Substitutions in a nanobody designed against a Fusobacteriaceae IclR family regulator

Target, an IclR family transcriptional regulator domain-containing protein (possibly a single domain of it): MKALYIYLEELSLKFKETFKVSVFDKNKIRVIASVESNDYYKITVPENAIFPLHAGAASKILICQLTEKKLNSLLPETLPKYTENTITSRDILKKELFKVNIKKIAFDNMEHSNTISAVAIPIYDKNNKIIAALSCPFFSNNTNESHINEIIIAMKDISEKISTTLINMSF

Starting nanobody (VHH): EVKLVESGGGLVQPGGSLRLSCAASGSPVSSLIIGWYRQTPGKQRDLVADISIFGILIYGDSVKGRFTISRDNTKNTVYLQMNSLKPEDTAVYYCYGQNKYKTTYWGQGTQVTVSS

Predicted complex (target, then binder):
Amino acid sequence: MKALYIYLEELSLKFKETFKVSVFDKNKIRVIASVESNDYYKITVPENAIFPLHAGAASKILICQLTEKKLNSLLPETLPKYTENTITSRDILKKELFKVNIKKIAFDNMEHSNTISAVAIPIYDKNNKIIAALSCPFFSNNTNESHINEIIIAMKDISEKISTTLINMSF
Amino acid sequence: EVKLVESGGGLVQPGGSLRLSCAASGSPVSSLIIGWYRQTPGKQRDLVADISIFGILIYGDSVKGRFTISRDNTKNTVYLQMNSLKPEDTAVYYCYGQNKYKTTYWGQGTQVTVSS
């Protein structure tokens, strides 16, 4: 657990962004660790926060390997709308999840909040099974391609250490 | 409606290069997530490269460093420069696009064969 916060803090200090690790636990998207930026205007994510299954970058990462039968049991055909960008069709969501699983990266462009976008990557165990999502929410109007690219590279670079830490925790 | 037309496929020796083109009509390429997937017989389509949301370039692991995706908005065309080609790059290459409403578009595919 302490090592997980150290890795997230390194990312947060380097990029001045919030970083979080989320898991799929008891059919819910749960944040198990979060480190906020030191900026006055910052994105706050409480530990143990629960996120919608169908809206958000981390959510799409965590459910992208679920079977169609499992997805149908968890989600109605029409999904709650939070913004004009929310995916509100279960069938459209399944197509998005297929692409997320191939690309091994997910983006959220204001799908849950009109002002917040995000990027997320999977954290795998040794059997290529997704055990967590590492994600960075950011304000949508303060977006720079180079900044987001550097964040993605840094998240990928630290992902094996996060995997090792999570596997050693009693999950 | 949006249409995607690939060109530039063919036969090439290992170590060679090819450049694929995908000409789009019906929508500006700048308004799409757009790129390339490939498929070998008996396998699912796999990511080669795309220009994703926020302009982020995403490459499949097996092509990273060898392939380069680019976009020319004035010609409404996406390119895939393929260098250092290997026999395992042999596949049908499909241009792929997706609009903001998540509607997907596929080209007809172009064959790339890497063989001595």

The site spanned target helices bearing E96, K99, K103, I148 and N149, strands bearing F107, N109 and F138, and neighboring loops. The binder approached it mainly through CDR2 and CDR3. Residues were numbered sequentially along each chain, not by an antibody scheme. All structures and binding outcomes were computed, and none was measured in the laboratory.

The first design carried D50K in CDR2, and its predicted binding was far weaker than that of the starting nanobody. Binder D50 had formed a salt bridge with target K103, whereas the variant could not be placed reliably on the target. Reversing the charge probably turned an attraction into repulsion between two lysines.

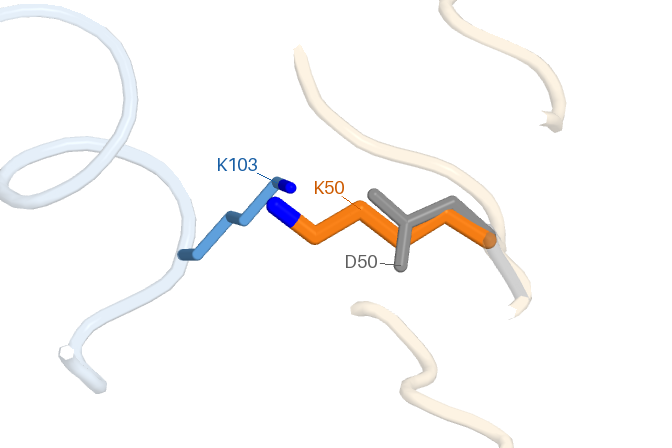
D50K overlaid on the earlier pose beside target K103, with the old side chain gray, the new one orange and target residues blue. These views use one predicted model apiece and draw its polar contacts as dashes; only those that persist from model to model count as bonds in the text.

The predicted consequence of I58V+K102L was greatly weakened binding, and the starting nanobody remained the running best. Binder I58 (CDR2) had rested against target K103, while binder K102 (CDR3) had lain along target I87 and I92 and paired with E96. No dependable complex emerged. Valine is shorter than isoleucine and leucine cannot form a salt bridge, so either substitution could have contributed.

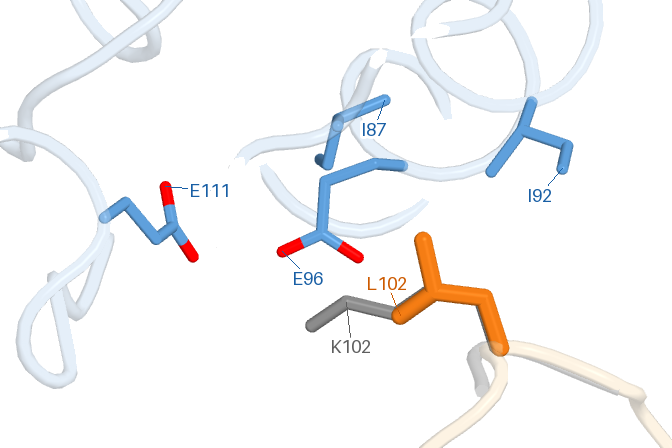
K102L overlaid on the earlier pose, with target I87, I92, E96 and E111.

Computed against the running best, I58Y was positive for binding and was carried forward. The tyrosine packed against target K103 as the isoleucine had, perhaps offering a broader surface to the lysine's hydrocarbon chain. Contacts also appeared elsewhere: binder S52 met target F107, binder K100 met target N85, and framework R71 formed a salt bridge with target E145.

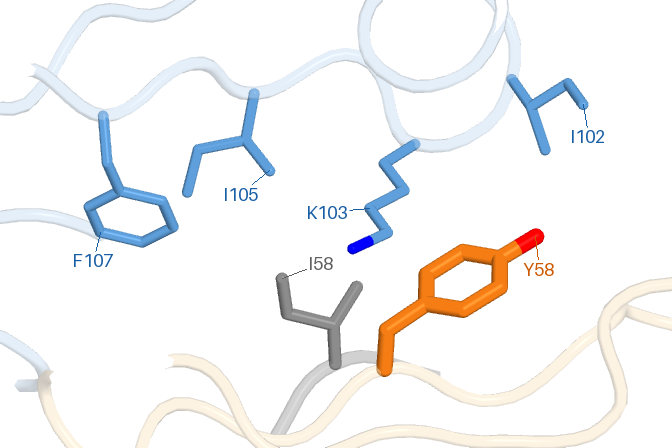
I58Y with target I102, K103, I105 and F107.

In predicted binding, S31D left the binder about on par with the running best, and it was not retained. Neither serine nor aspartate at this CDR1 position made steady contact with the target, so the added charge apparently had no partner.

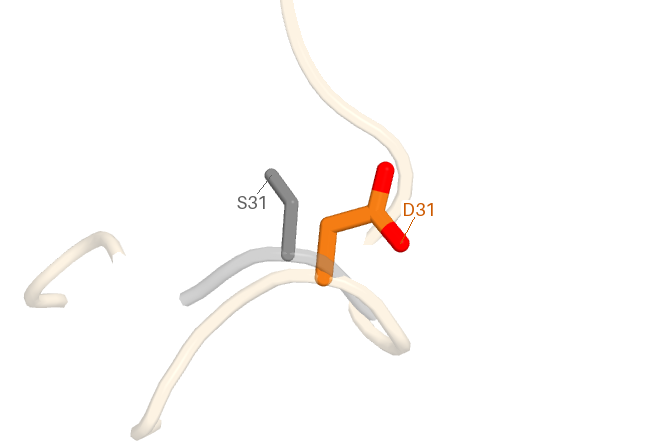
S31D, with no target residue near enough to be drawn.

The F54P+I56E variant was predicted to bind much more weakly than the running best. In CDR2, binder F54 had packed against target F107, N109, S117, F138 and I148, and binder I56 against F107, I148, N149 and I152. The variant had no well-defined position on the target. Proline removes the aromatic ring and constrains the backbone, while glutamate brings charge to a largely nonpolar patch; their effects could not be separated.

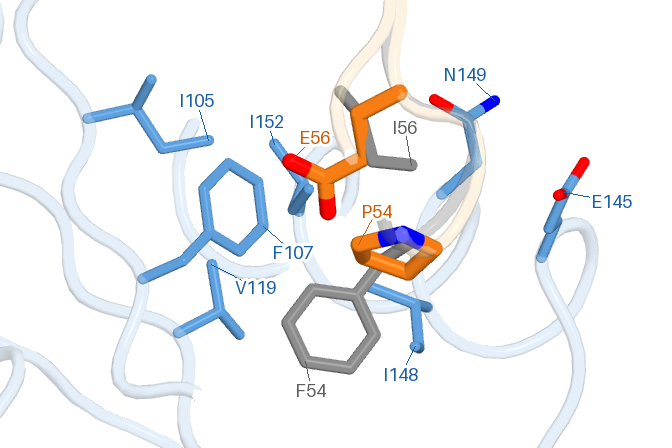
F54P+I56E overlaid on the earlier pose, with target residues including F107, I148, N149 and I152.

The modelled consequence of Y96L in CDR3 was weakened binding. Binder Y96 had hydrogen-bonded to target K99, which the leucine only grazed. Both the hydroxyl and the ring were lost, and this design alone could not show which mattered.

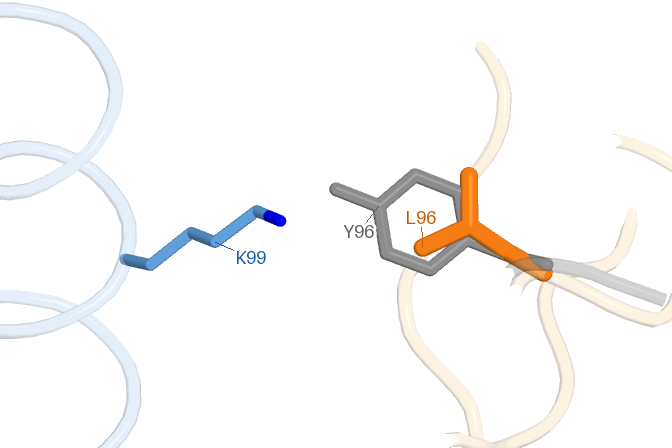
Y96L with target K99.

Compared with the running best, D50H was computed to be strongly negative for binding. No convincing complex formed to replace the one in which binder D50 paired with target K103. Because histidine is mostly neutral, the result suggested that losing the carboxylate was costly even without a full charge reversal.

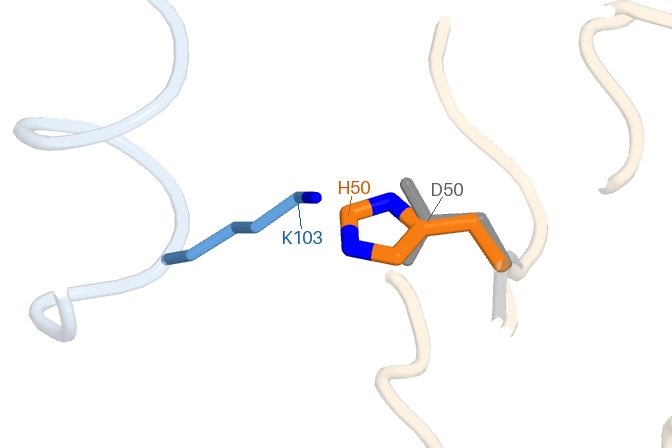
D50H overlaid on the earlier pose beside target K103.

I56A+T104S made the binder superior in predicted binding, and this design became the running best. Binder A56 kept the contact with target F107 but gave up those with I148, N149 and I152. Binder position 104, in CDR3, had no steady target contact as either threonine or serine. The contacts did not explain the gain, and neither substitution was tested alone, but a large side chain at 56 was evidently dispensable.

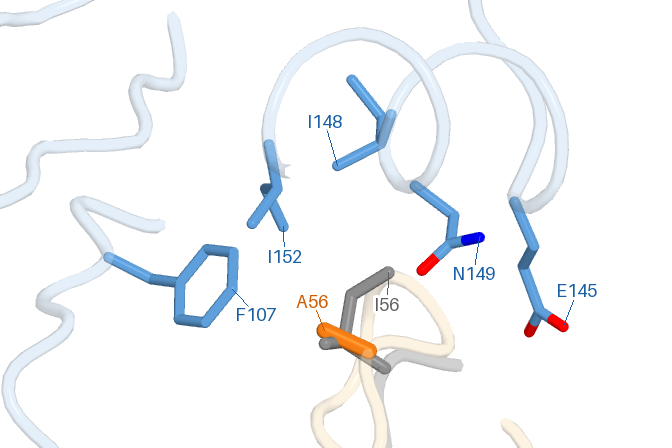
I56A with target F107, E145, I148, N149 and I152.

For F54M, predicted binding was weaker than that of the running best. Methionine reached the same target residues as phenylalanine: F107, N109, S117 and F138. Elsewhere, binder I53 lost contact with target N109, and binder L57 gained a backbone hydrogen bond to target N149. A flexible chain presumably fitted this partly aromatic surface less well than a flat, rigid ring.

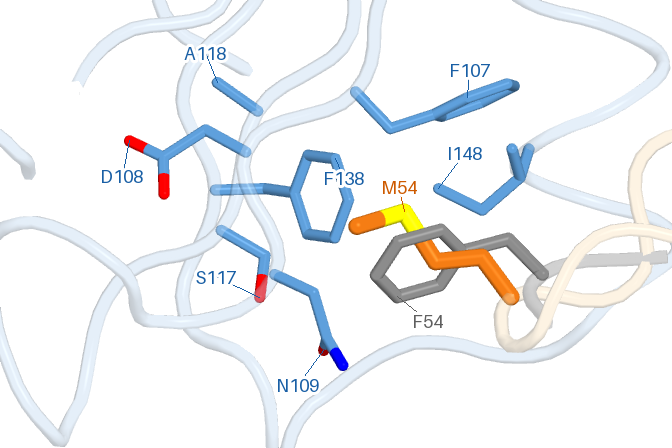
F54M with target residues including F107, N109, S117 and F138.

The predicted consequence of I33E in CDR1 was strengthened binding, and the substitution joined the running best. Binder I33 had only brushed target K103, whereas the glutamate formed salt bridges with both K99 and K103. Binder Q98 also gained a hydrogen bond to target K99, although binder K102 lost a salt bridge with target E111. Placing an acid within reach of two lysines probably accounted for the improvement.

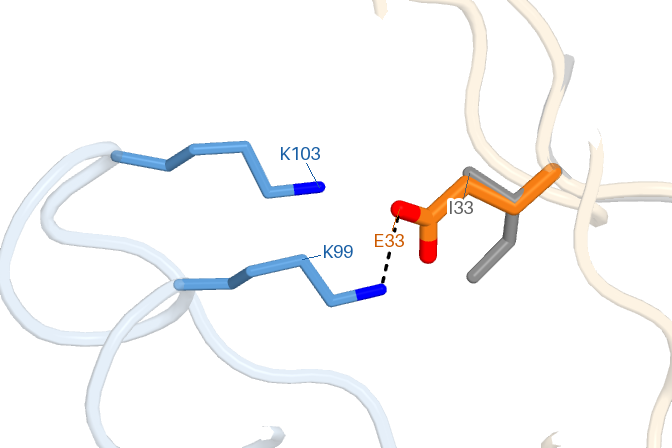
I33E with target K99 and K103.

Computed against the new running best, S52D in CDR2 was strongly negative for binding. Serine and aspartate both lay against target F107, so the contacts alone did not explain the loss. A larger, charged side chain may have been poorly accommodated beside the ring, where it had no salt bridge to offset the cost of shedding water.

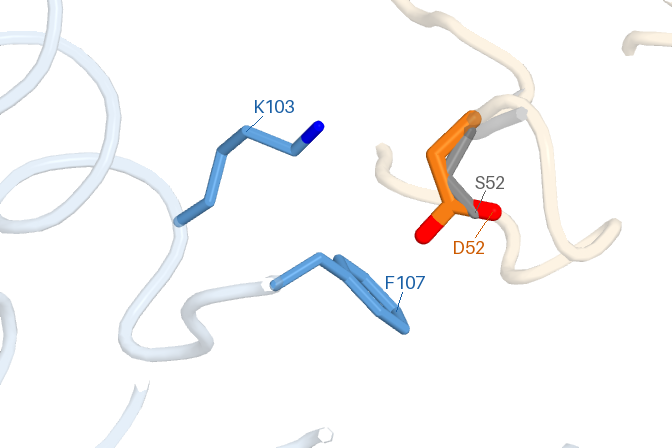
S52D with target K103 and F107.

S52V+F54L was expected to leave the binder inferior to the running best in binding the target. Binder V52 still touched target F107, while binder L54 kept F107 and S117 but lost N109 and F138. The reduced coverage at 54 offered a plausible explanation, though the bulkier residue at 52 might have shared responsibility.

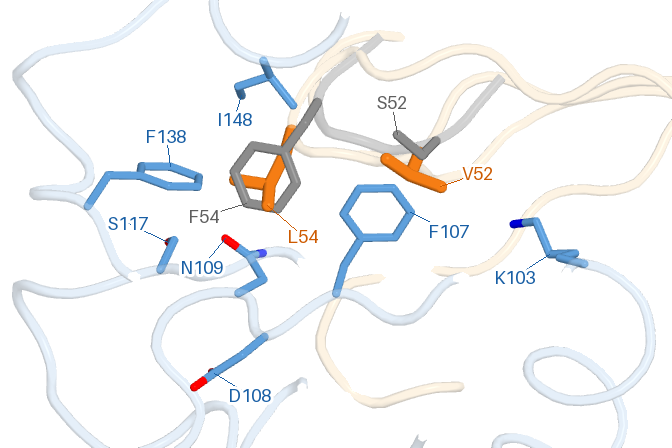
S52V+F54L with target residues including F107, N109, S117 and F138.

The reversion Y58I was predicted to bind more weakly than the running best. The isoleucine kept the contact with target K103 and added I105. Binder L47, D50 and K102 also gained contacts with target I102, K103 and E111, respectively. These additions did not account for the decline, but the result agreed with the earlier preference for tyrosine.

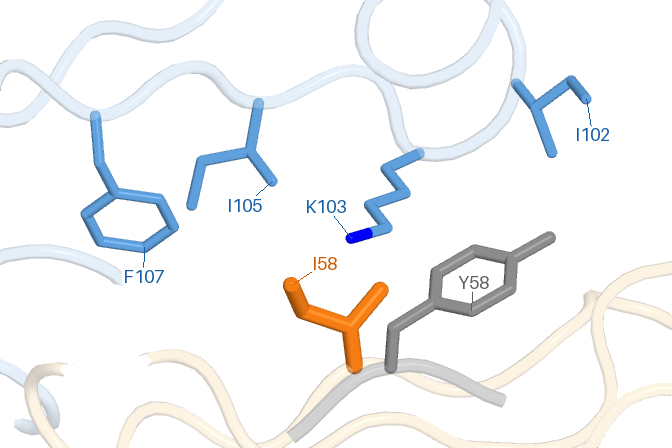
Y58I with target I102, K103, I105 and F107.

The modelled consequence of Y96F was roughly preserved binding, and the running best was unchanged. Phenylalanine lost the hydrogen bond to target K99 and made little contact with it, while binder K102 regained its salt bridge with target E111. Taken with Y96L, this suggested that the ring mattered more than the hydroxyl, although the leucine had been tested in an earlier background and the contacts did not distinguish the two.

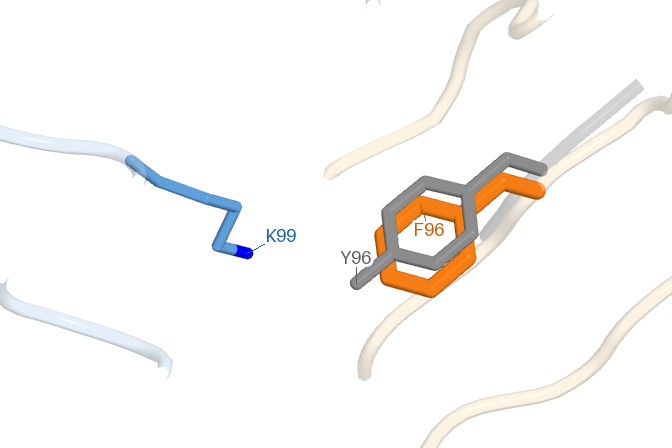
Y96F with target K99.

Relative to the running best, S52K+Y96F was computed to be strongly negative for binding. The variant found no reliable placement, whereas binder S52 had contacted target F107 and binder Y96 had bonded to target K99. Since Y96F alone had been tolerated, S52K was the likely cause. As with aspartate, a larger, charged residue appeared ill suited to the space beside target F107.

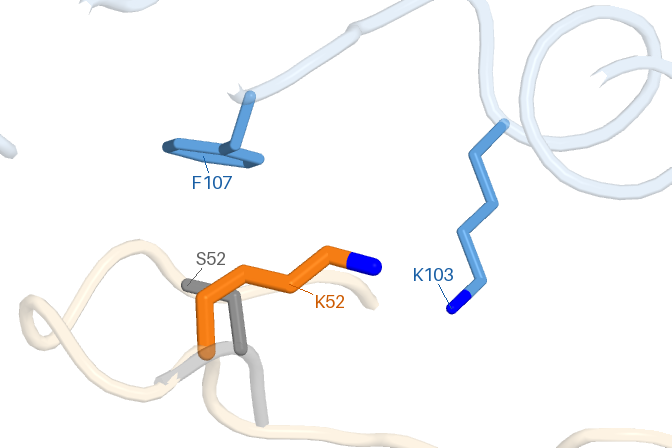
S52K with target K103 and F107.

In predicted binding, Y58F put the binder about level with the running best, and it was not adopted. Phenylalanine packed against target K103 just as tyrosine had, and binder K102 again paired with target E111. The advantage over isoleucine therefore seemed to come from the ring rather than the hydroxyl.

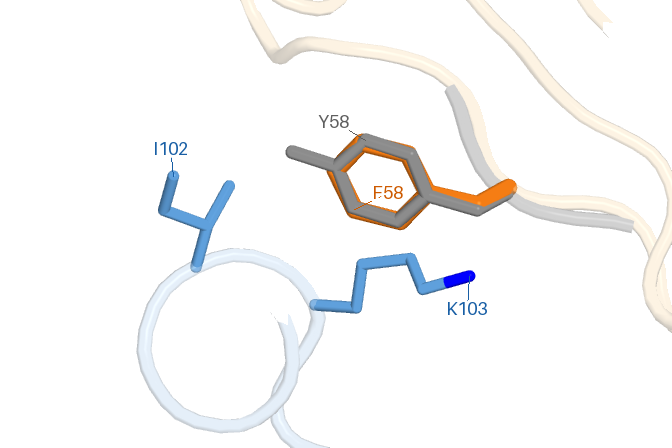
Y58F with target I102 and K103.

Predicted binding of the F54T variant was far weaker than that of the running best. Where phenylalanine had packed against target F107, N109, S117 and F138, threonine made only glancing contact with F107, F138, E145 and I148. A new backbone hydrogen bond from binder L57 to target N149 did not compensate. The small, polar side chain probably left this surface largely uncovered.

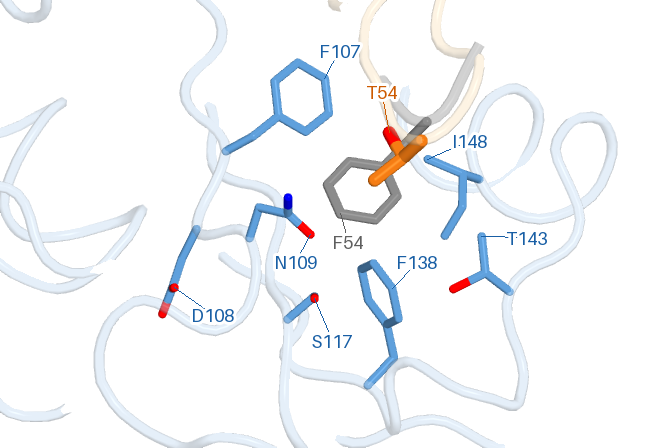
F54T with target residues including F107, N109, S117, F138 and I148.

The best design overall carried I33E+I56A+I58Y+T104S. It was predicted to bind far better than the starting nanobody, with a confidently modelled interface.

Final nanobody: EVKLVESGGGLVQPGGSLRLSCAASGSPVSSLEIGWYRQTPGKQRDLVADISIFGALYYGDSVKGRFTISRDNTKNTVYLQMNSLKPEDTAVYYCYGQNKYKTSYWGQGTQVTVSS

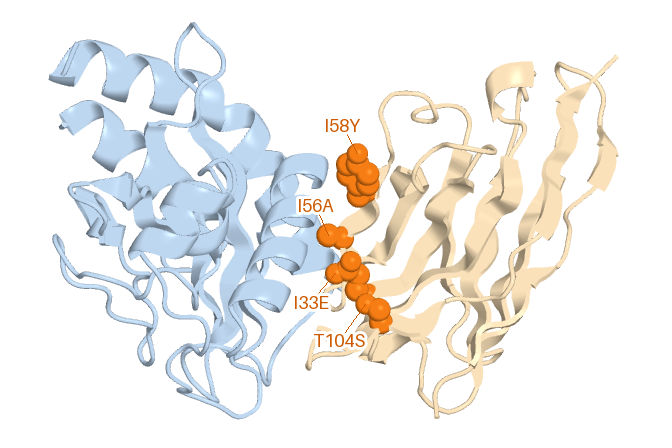
The final complex, with the target pale blue, the binder pale orange and side chains that differ from the start shown as orange spheres.

The predictions favored a binder that engaged two adjacent features of the target. At target K99 and K103, they favored acidic side chains at binder positions 33 and 50 and aromatic rings at 58 and 96, with tyrosine and phenylalanine performing similarly. At the surface formed by target F107, N109, S117 and F138, they favored phenylalanine at binder 54 and a small, uncharged serine at 52; alanine at 56 was favored in combination with serine at 104. Binder K102, lying against target I87, I92 and E96, and binder R71, paired with target E145, extended the modelled interface, though neither was tested alone. The predictions argued against removing the acid at binder 50, placing either charge at 52, or substituting nonaromatic residues at 54, 58 or 96.